# An antibody Fv against a Pedobacter rhodanese domain-containing protein

Target, a rhodanese domain-containing protein from an unclassified Pedobacter: MGEADITEIGGEELSVLMESSATLVVDVRELSELPKLNPKVIRQVPMSKFNTYLQTDIPQKNIVLLCQHGIRSVTAAEALNDKYGNTKNIYSLKGGIAKWQNYLKEVQR

Starting Fv: VH: EVQLVESGGGLIQPGGSLRLSCVVSGFNLSKHIMSWIRQAPGKGLEWVSVILPGGFQIYADSVKGRFTISRDSSQNTLYLQMNSLRAEDTAVYYCARVNPSYGAWGQGTLVTVSS VL: DIQMTQSPSPLSASVGDRVTITCQASQDISDELNWYQQKPGKAPKLLIHDASTLQAGVPSRFSGSGSGTDFTFTISSLQPEDIATYYCQQMLRYPKTFGGGTKVEIK

The site spanned a target strand around Thr7 and Glu8, a helical stretch from Glu12 to Leu17, a patch around Asn89 and Tyr91, and a helical face bearing Lys99, Trp100 and Tyr103. Binder residues are always marked heavy or light here, and unmarked residues belong to the target. Numbering is sequential along each chain and follows no antibody scheme.

Nothing was measured: the structures and effects on binding were computed, and are best read as plausible estimates.

## The edges of the site and the Lys99 face

Candidate 1 changed heavy glycine 26 to serine, heavy isoleucine 33 to leucine and light glutamate 32 to histidine. The glycine had no lasting contact, the isoleucine grazed Thr7, Ile9 and Glu13, and the glutamate lay against Trp100 and formed a salt bridge with Lys99. It scored level with the start. Heavy Leu33 packed against Glu13, while light His32 kept the packing but lost the bridge, which was perhaps dispensable or offset.

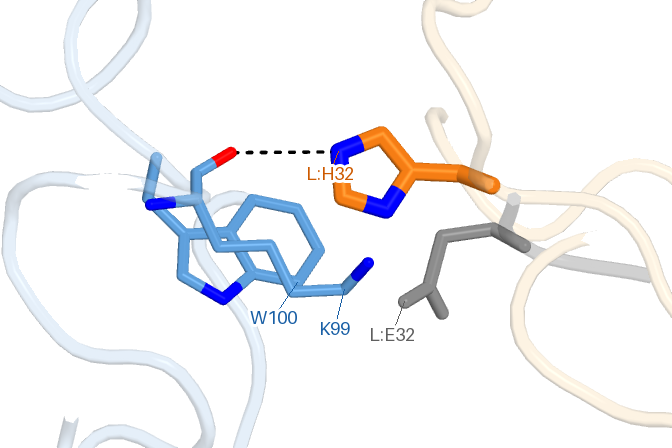
Light glutamate 32 to histidine beside Lys99 and Trp100, with the old side chain gray, the new one orange and target residues blue. The close-ups each come from a single predicted structure, whose polar contacts are dashed; a bond that most other predictions lack is treated as absent in the text.

Candidate 2 changed light arginine 93 to valine. The arginine had salt bridges to Glu12 and Glu106 and a hydrogen bond to Tyr103. Predicted binding hardly moved. Valine retained only packing against Glu12, suggesting that those polar contacts added little net benefit.

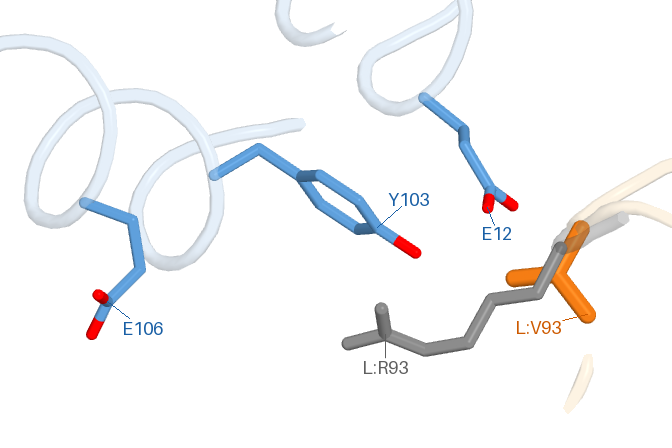
Light arginine 93 to valine, with Glu12, Tyr103 and Glu106.

Candidate 3 changed heavy proline 53 to tyrosine and heavy proline 100 to alanine. The former had rested on Thr7 and Tyr91, and the latter had brushed Lys94. The pair scored below the start. Heavy Tyr53 met Asn89 and Tyr91, heavy Ala100 made only glancing contact, and light Leu92 lost its hold on Tyr103. Replacing rigid prolines may have shifted how the Fv sat.

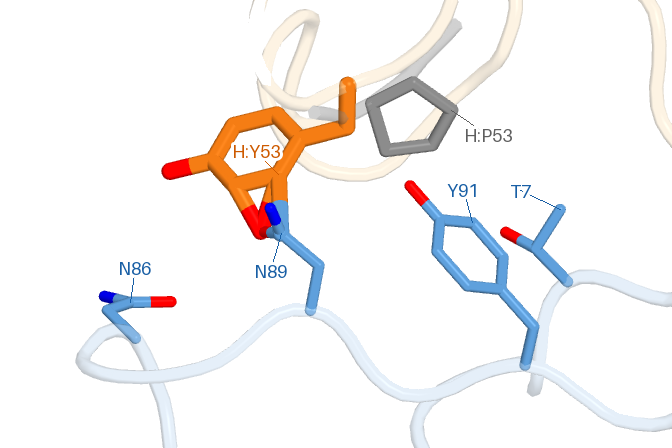
Heavy proline 53 to tyrosine, with Thr7, Asn89 and Tyr91.

In candidate 4, the edit was light aspartate 31 to asparagine, at a salt bridge with Lys99. Expected affinity stayed about the same. Asparagine hydrogen-bonded to that lysine, so a neutral polar partner apparently sufficed.

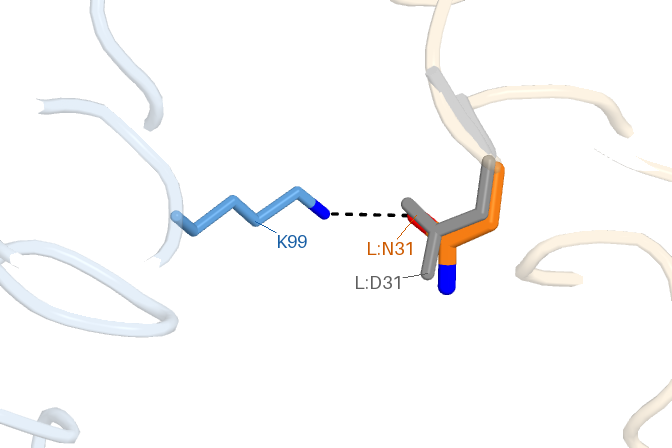
Light aspartate 31 to asparagine beside Lys99.

Candidate 5 changed light aspartate 50 to glycine, where the aspartate had paired with Lys94 and Lys99. It came out even in the prediction. Glycine made no stable contact. Exposed salt bridges often yield little because water solvates the separate charges well, which may have applied here.

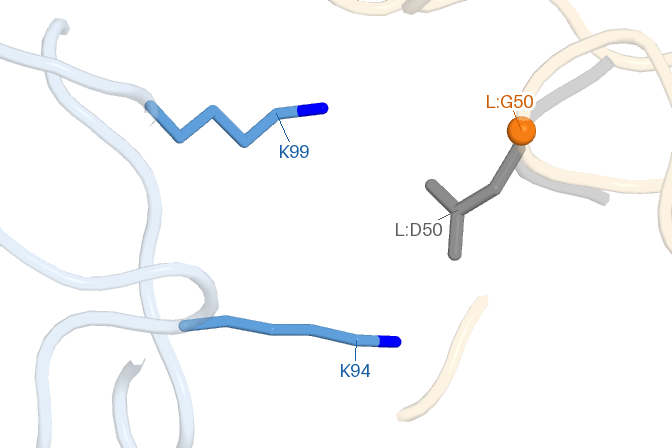
Light aspartate 50 to glycine, with Lys94 and Lys99.

Candidate 6 changed light serine 30 to isoleucine, at a position that had not engaged the target. The edit was predicted to strengthen binding and was carried forward in the best design so far. Isoleucine settled against Lys99 and Trp100. Covering the indole ring and the lysine's hydrocarbon stem probably supplied the gain, despite the loss of a hydrogen bond to Tyr103 and the bridge to Glu106 elsewhere.

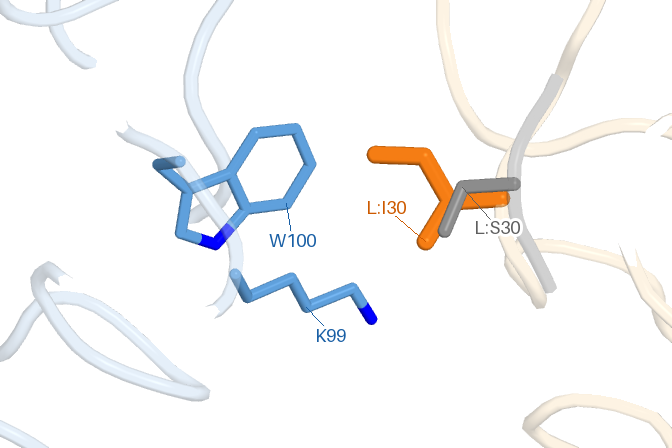
Light serine 30 to isoleucine, with Lys99 and Trp100.

## The heavy loops along the target's strands and helix

Candidate 7 changed heavy leucine 52 to isoleucine, light leucine 92 to phenylalanine and light lysine 96 to arginine. The heavy leucine had touched Glu13 and Leu17, the light leucine had touched Trp100 and Tyr103, and the lysine had paired with Glu13. It scored alongside the best design so far. Each replacement kept those partners, and heavy Ile52 added Val16, consistent with largely conserved chemistry.

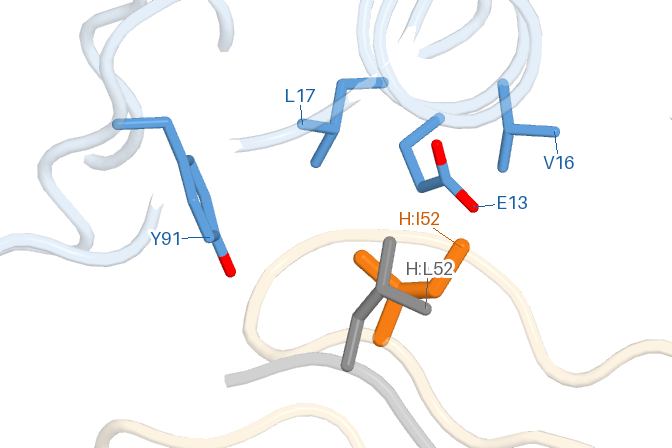
Heavy leucine 52 to isoleucine, with Glu13, Val16, Leu17 and Tyr91.

Candidate 8 changed heavy asparagine 28 to isoleucine, at a hydrogen bond with Asn86. The prediction was essentially unchanged. Isoleucine only skimmed Asn86, so that bond seemed to matter little.

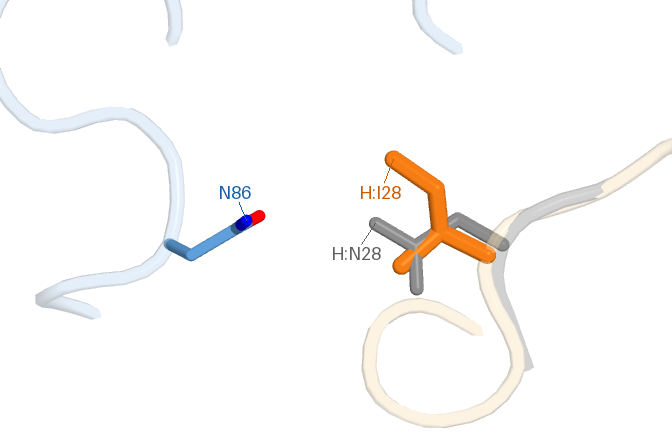
Heavy asparagine 28 to isoleucine beside Asn86.

Candidate 9 changed heavy proline 53 to threonine, heavy asparagine 99 to valine and light arginine 93 to glutamate. The proline had lain on Thr7 and Tyr91, the asparagine had grazed Ile6 through Glu8, and the arginine had held Glu12 and Tyr103. It came out far behind in the prediction. Heavy Thr53 hydrogen-bonded to Tyr91 and heavy Val99 touched Thr7, but light Glu93 brought a negative charge close to Glu12. Since valine had been tolerated there, repulsion was a likelier cause than the missing arginine, although the heavy edits could have contributed.

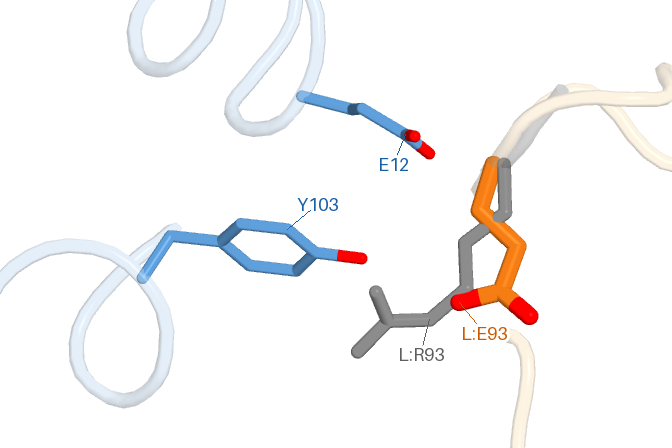
Light arginine 93 to glutamate, with Glu12 and Tyr103.

Candidate 10 changed heavy phenylalanine 56 to tyrosine, heavy valine 98 to tyrosine and heavy proline 100 to glycine. Only the phenylalanine had made steady contact, with Val16, Leu17 and Ser20. The candidate scored above the best design so far, and all three edits were kept.

Heavy Tyr98 packed against Ile9 and Glu13 and hydrogen-bonded to Glu13 and the Gly10 backbone. The backbone of heavy Gly100 bonded to Lys94 and to the Glu8 backbone, which heavy Asn99 also reached. Heavy Tyr56 retained only Val16. The larger side chain at heavy 98 plausibly filled empty space, while glycine offered flexibility and the backbone NH that proline lacks, but no edit was tested alone.

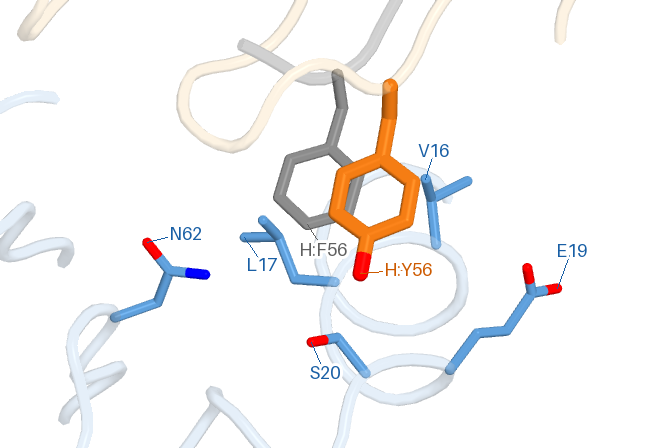
Heavy phenylalanine 56 to tyrosine, with Val16, Leu17 and Ser20.

## Around Glu12 and Glu13

Candidate 11 changed light arginine 93 to lysine and light lysine 96 to arginine. By then the former only rested against Glu12, while the latter still paired with Glu13. The swap was expected to reduce affinity. Light Lys93 scarcely reached the target, and although light Arg96 kept the salt bridge, heavy Tyr98 lost Ile9 and Gly10. Conserving charge apparently did not conserve the fit.

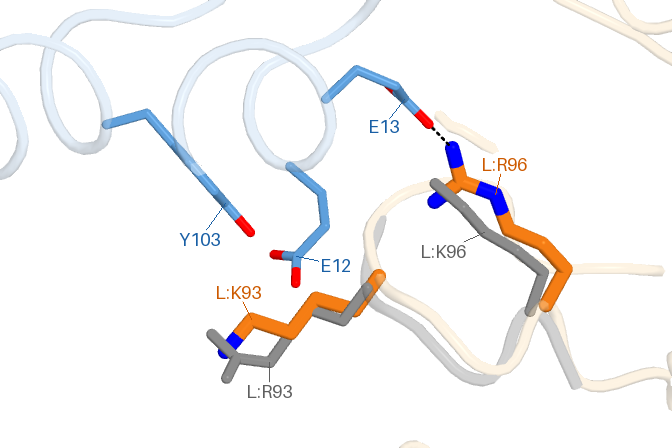
Light arginine 93 to lysine and light lysine 96 to arginine, with Glu12, Glu13 and Tyr103.

Candidate 12 changed heavy glycine 54 to phenylalanine, light isoleucine 30 to alanine and light arginine 93 to aspartate. The glycine then had no regular partner, the isoleucine touched Trp100, and the arginine touched Glu12. It scored far below the best design so far. Heavy Phe54 reached Ala22, Lys61 and Asn62, light Ala30 fell short of Trp100, and light Asp93 sat near Glu12 while bonding to Tyr103. Lost hydrophobic packing and charge repulsion were both plausible causes, and a cost from the phenylalanine could not be excluded.

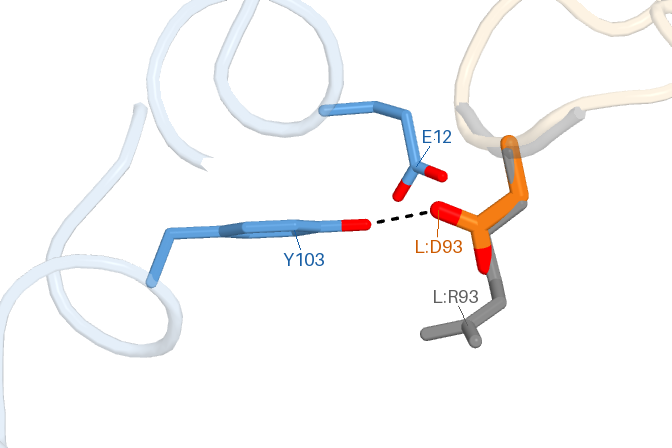
Light arginine 93 to aspartate, with Glu12 and Tyr103.

Candidate 13 changed heavy tyrosine 56 to leucine, heavy tyrosine 98 to histidine and heavy glycine 100 to valine. Their respective partners had been Val16; Ile9, Gly10 and Glu13; and Glu8 and Lys94. These edits were predicted to weaken binding. Leucine kept Val16, but histidine merely brushed Glu13, and valine touched Glu8 and Lys94 without the backbone hydrogen bonds. Dismantling that network probably accounted for the decline.

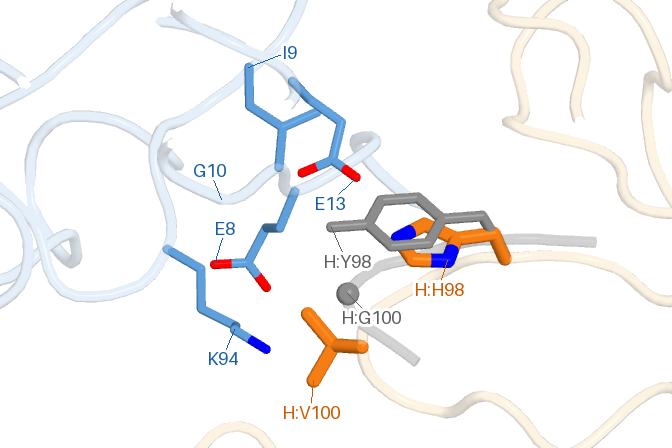
Heavy tyrosine 98 to histidine and heavy glycine 100 to valine, with Glu8, Ile9, Gly10, Glu13 and Lys94.

Candidate 14 had a single edit, light lysine 96 to arginine, at the salt bridge with Glu13. It came out behind in the prediction. The bridge survived, but heavy Tyr98 again lost Ile9 and Gly10. Arginine had been tolerated in candidate 7, before that tyrosine arrived, so its bulkier tip may have crowded a neighbor that shared Glu13.

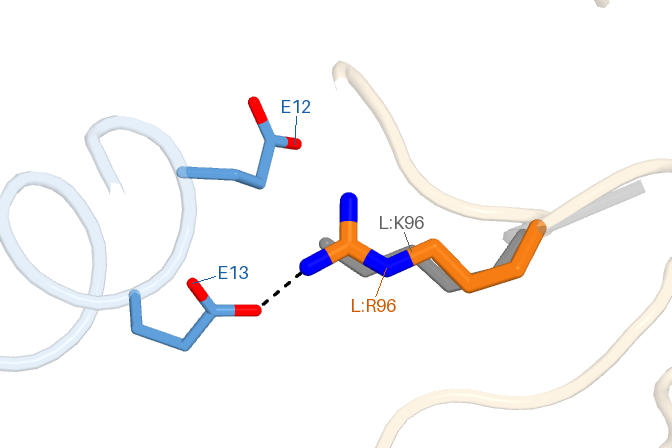
Light lysine 96 to arginine, with Glu12 and Glu13.

## The aromatic patch and the Thr7 strand

Candidate 15 changed light methionine 91 to leucine, light leucine 92 to phenylalanine and light arginine 93 to lysine. The methionine had no persistent contact, the leucine lay on Trp100 and Tyr103, and the arginine lay on Glu12. Predicted affinity held steady. Light Phe92 and light Lys93 kept those partners. Heavy Tyr98 lost Ile9 and Gly10 here too, perhaps offset by new hydrogen bonds from heavy Lys31 to Thr7 and Lys88.

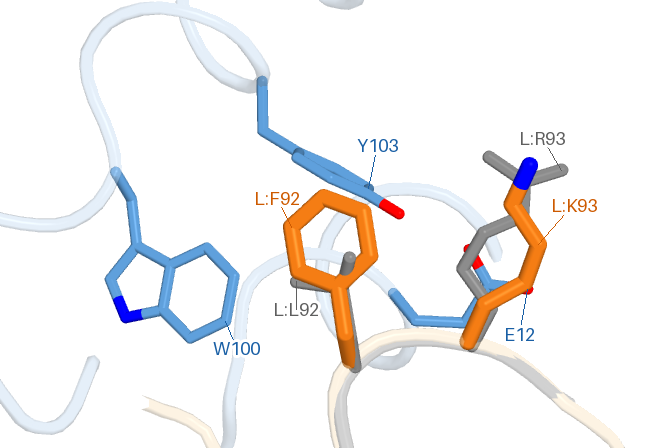
Light leucine 92 to phenylalanine and light arginine 93 to lysine, with Glu12, Trp100 and Tyr103.

Candidate 16 changed heavy glycine 54 to aspartate and light leucine 92 to phenylalanine. The glycine lacked a stable partner, and the leucine touched Trp100 and Tyr103. The pair was expected to enhance affinity, and both edits were kept. Light Phe92 met the same rings, heavy Asp54 grazed Leu17, Asn62 and Asn89, and heavy Lys31 and heavy His32 gained packing against Asp5. Phenylalanine had appeared in two level candidates and aspartate made little contact, so the edited residues' contacts did not explain the gain.

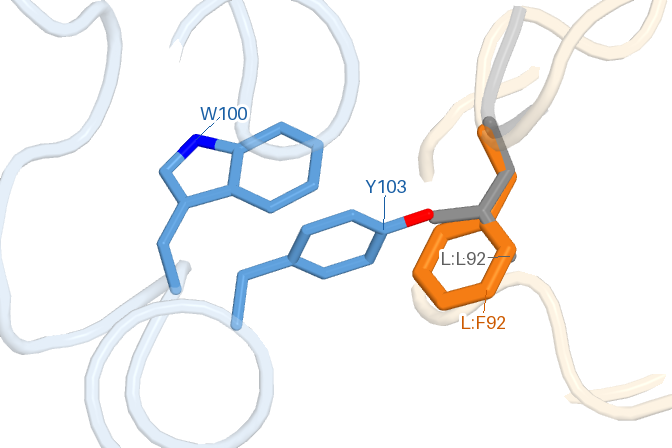
Light leucine 92 to phenylalanine, with Trp100 and Tyr103.

Candidate 17 changed heavy lysine 31 to serine, heavy tyrosine 98 to phenylalanine and heavy asparagine 99 to methionine. The lysine had hydrogen-bonded to Asn81, Gly85 and Lys88, the tyrosine to Gly10 and Glu13, and the asparagine to Glu8. It scored below the best design so far. Serine only skimmed Asn89, phenylalanine stayed against Ile9 and Glu13, and methionine lay on Asp5 and Thr7. Packing apparently could not replace the lost hydrogen bonds, though each edit's share remained unknown.

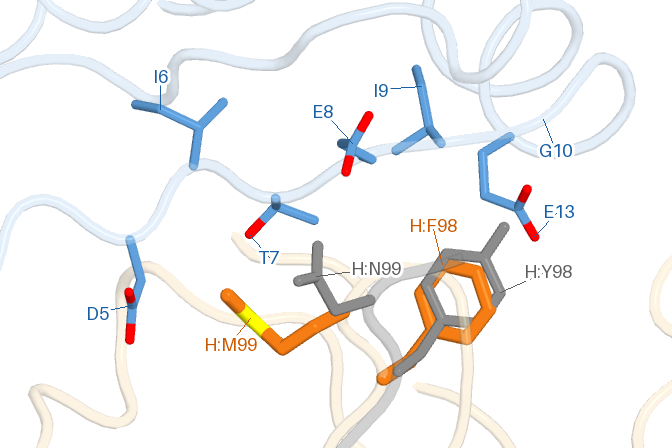
Heavy tyrosine 98 to phenylalanine and heavy asparagine 99 to methionine, with Asp5 through Gly10 and Glu13.

## The whole interface

Candidate 16 was the best overall and scored far above the start. It carried light Ile30 and light Phe92, together with heavy Asp54, heavy Tyr56, heavy Tyr98 and heavy Gly100.

Final Fv: VH: EVQLVESGGGLIQPGGSLRLSCVVSGFNLSKHIMSWIRQAPGKGLEWVSVILPDGYQIYADSVKGRFTISRDSSQNTLYLQMNSLRAEDTAVYYCARYNGSYGAWGQGTLVTVSS VL: DIQMTQSPSPLSASVGDRVTITCQASQDIIDELNWYQQKPGKAPKLLIHDASTLQAGVPSRFSGSGSGTDFTFTISSLQPEDIATYYCQQMFRYPKTFGGGTKVEIK

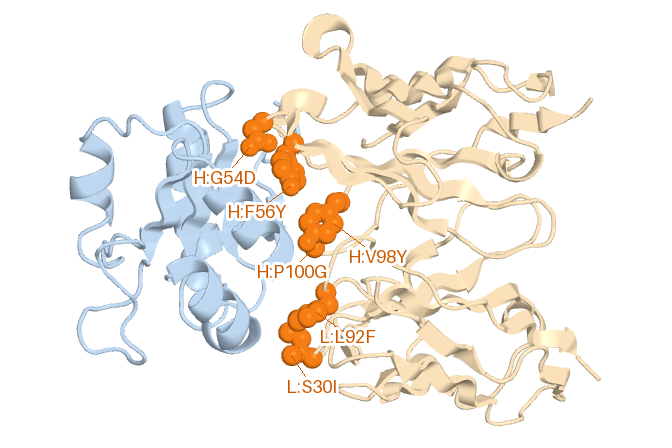
The final complex, with the target pale blue, the binder pale orange and side chains that differ from the start as orange spheres.

The predictions favored hydrophobic cover on the Trp100 face, with isoleucine at light 30 and leucine or phenylalanine at light 92. From Glu8 to Glu13, they favored a combination of a hydrogen-bonding tyrosine at heavy 98, asparagine at heavy 99, glycine at heavy 100 and lysine at light 96. Heavy Lys31 supplied further hydrogen bonds, light Tyr94 lay against Glu12 and Glu13, and nonpolar or aromatic side chains at heavy 52, 53 and 56 covered Val16, Leu17 and Tyr91. Individual salt bridges to Lys99 appeared dispensable.

The clearest thing the predictions disfavored was arginine at light 96 alongside heavy Tyr98. On the less direct evidence of combined edits, they also argued against an acid at light 93 near Glu12, a small side chain at light 30, replacing heavy Pro53, and trading the hydrogen bonds of heavy 98 to 100 for packing alone.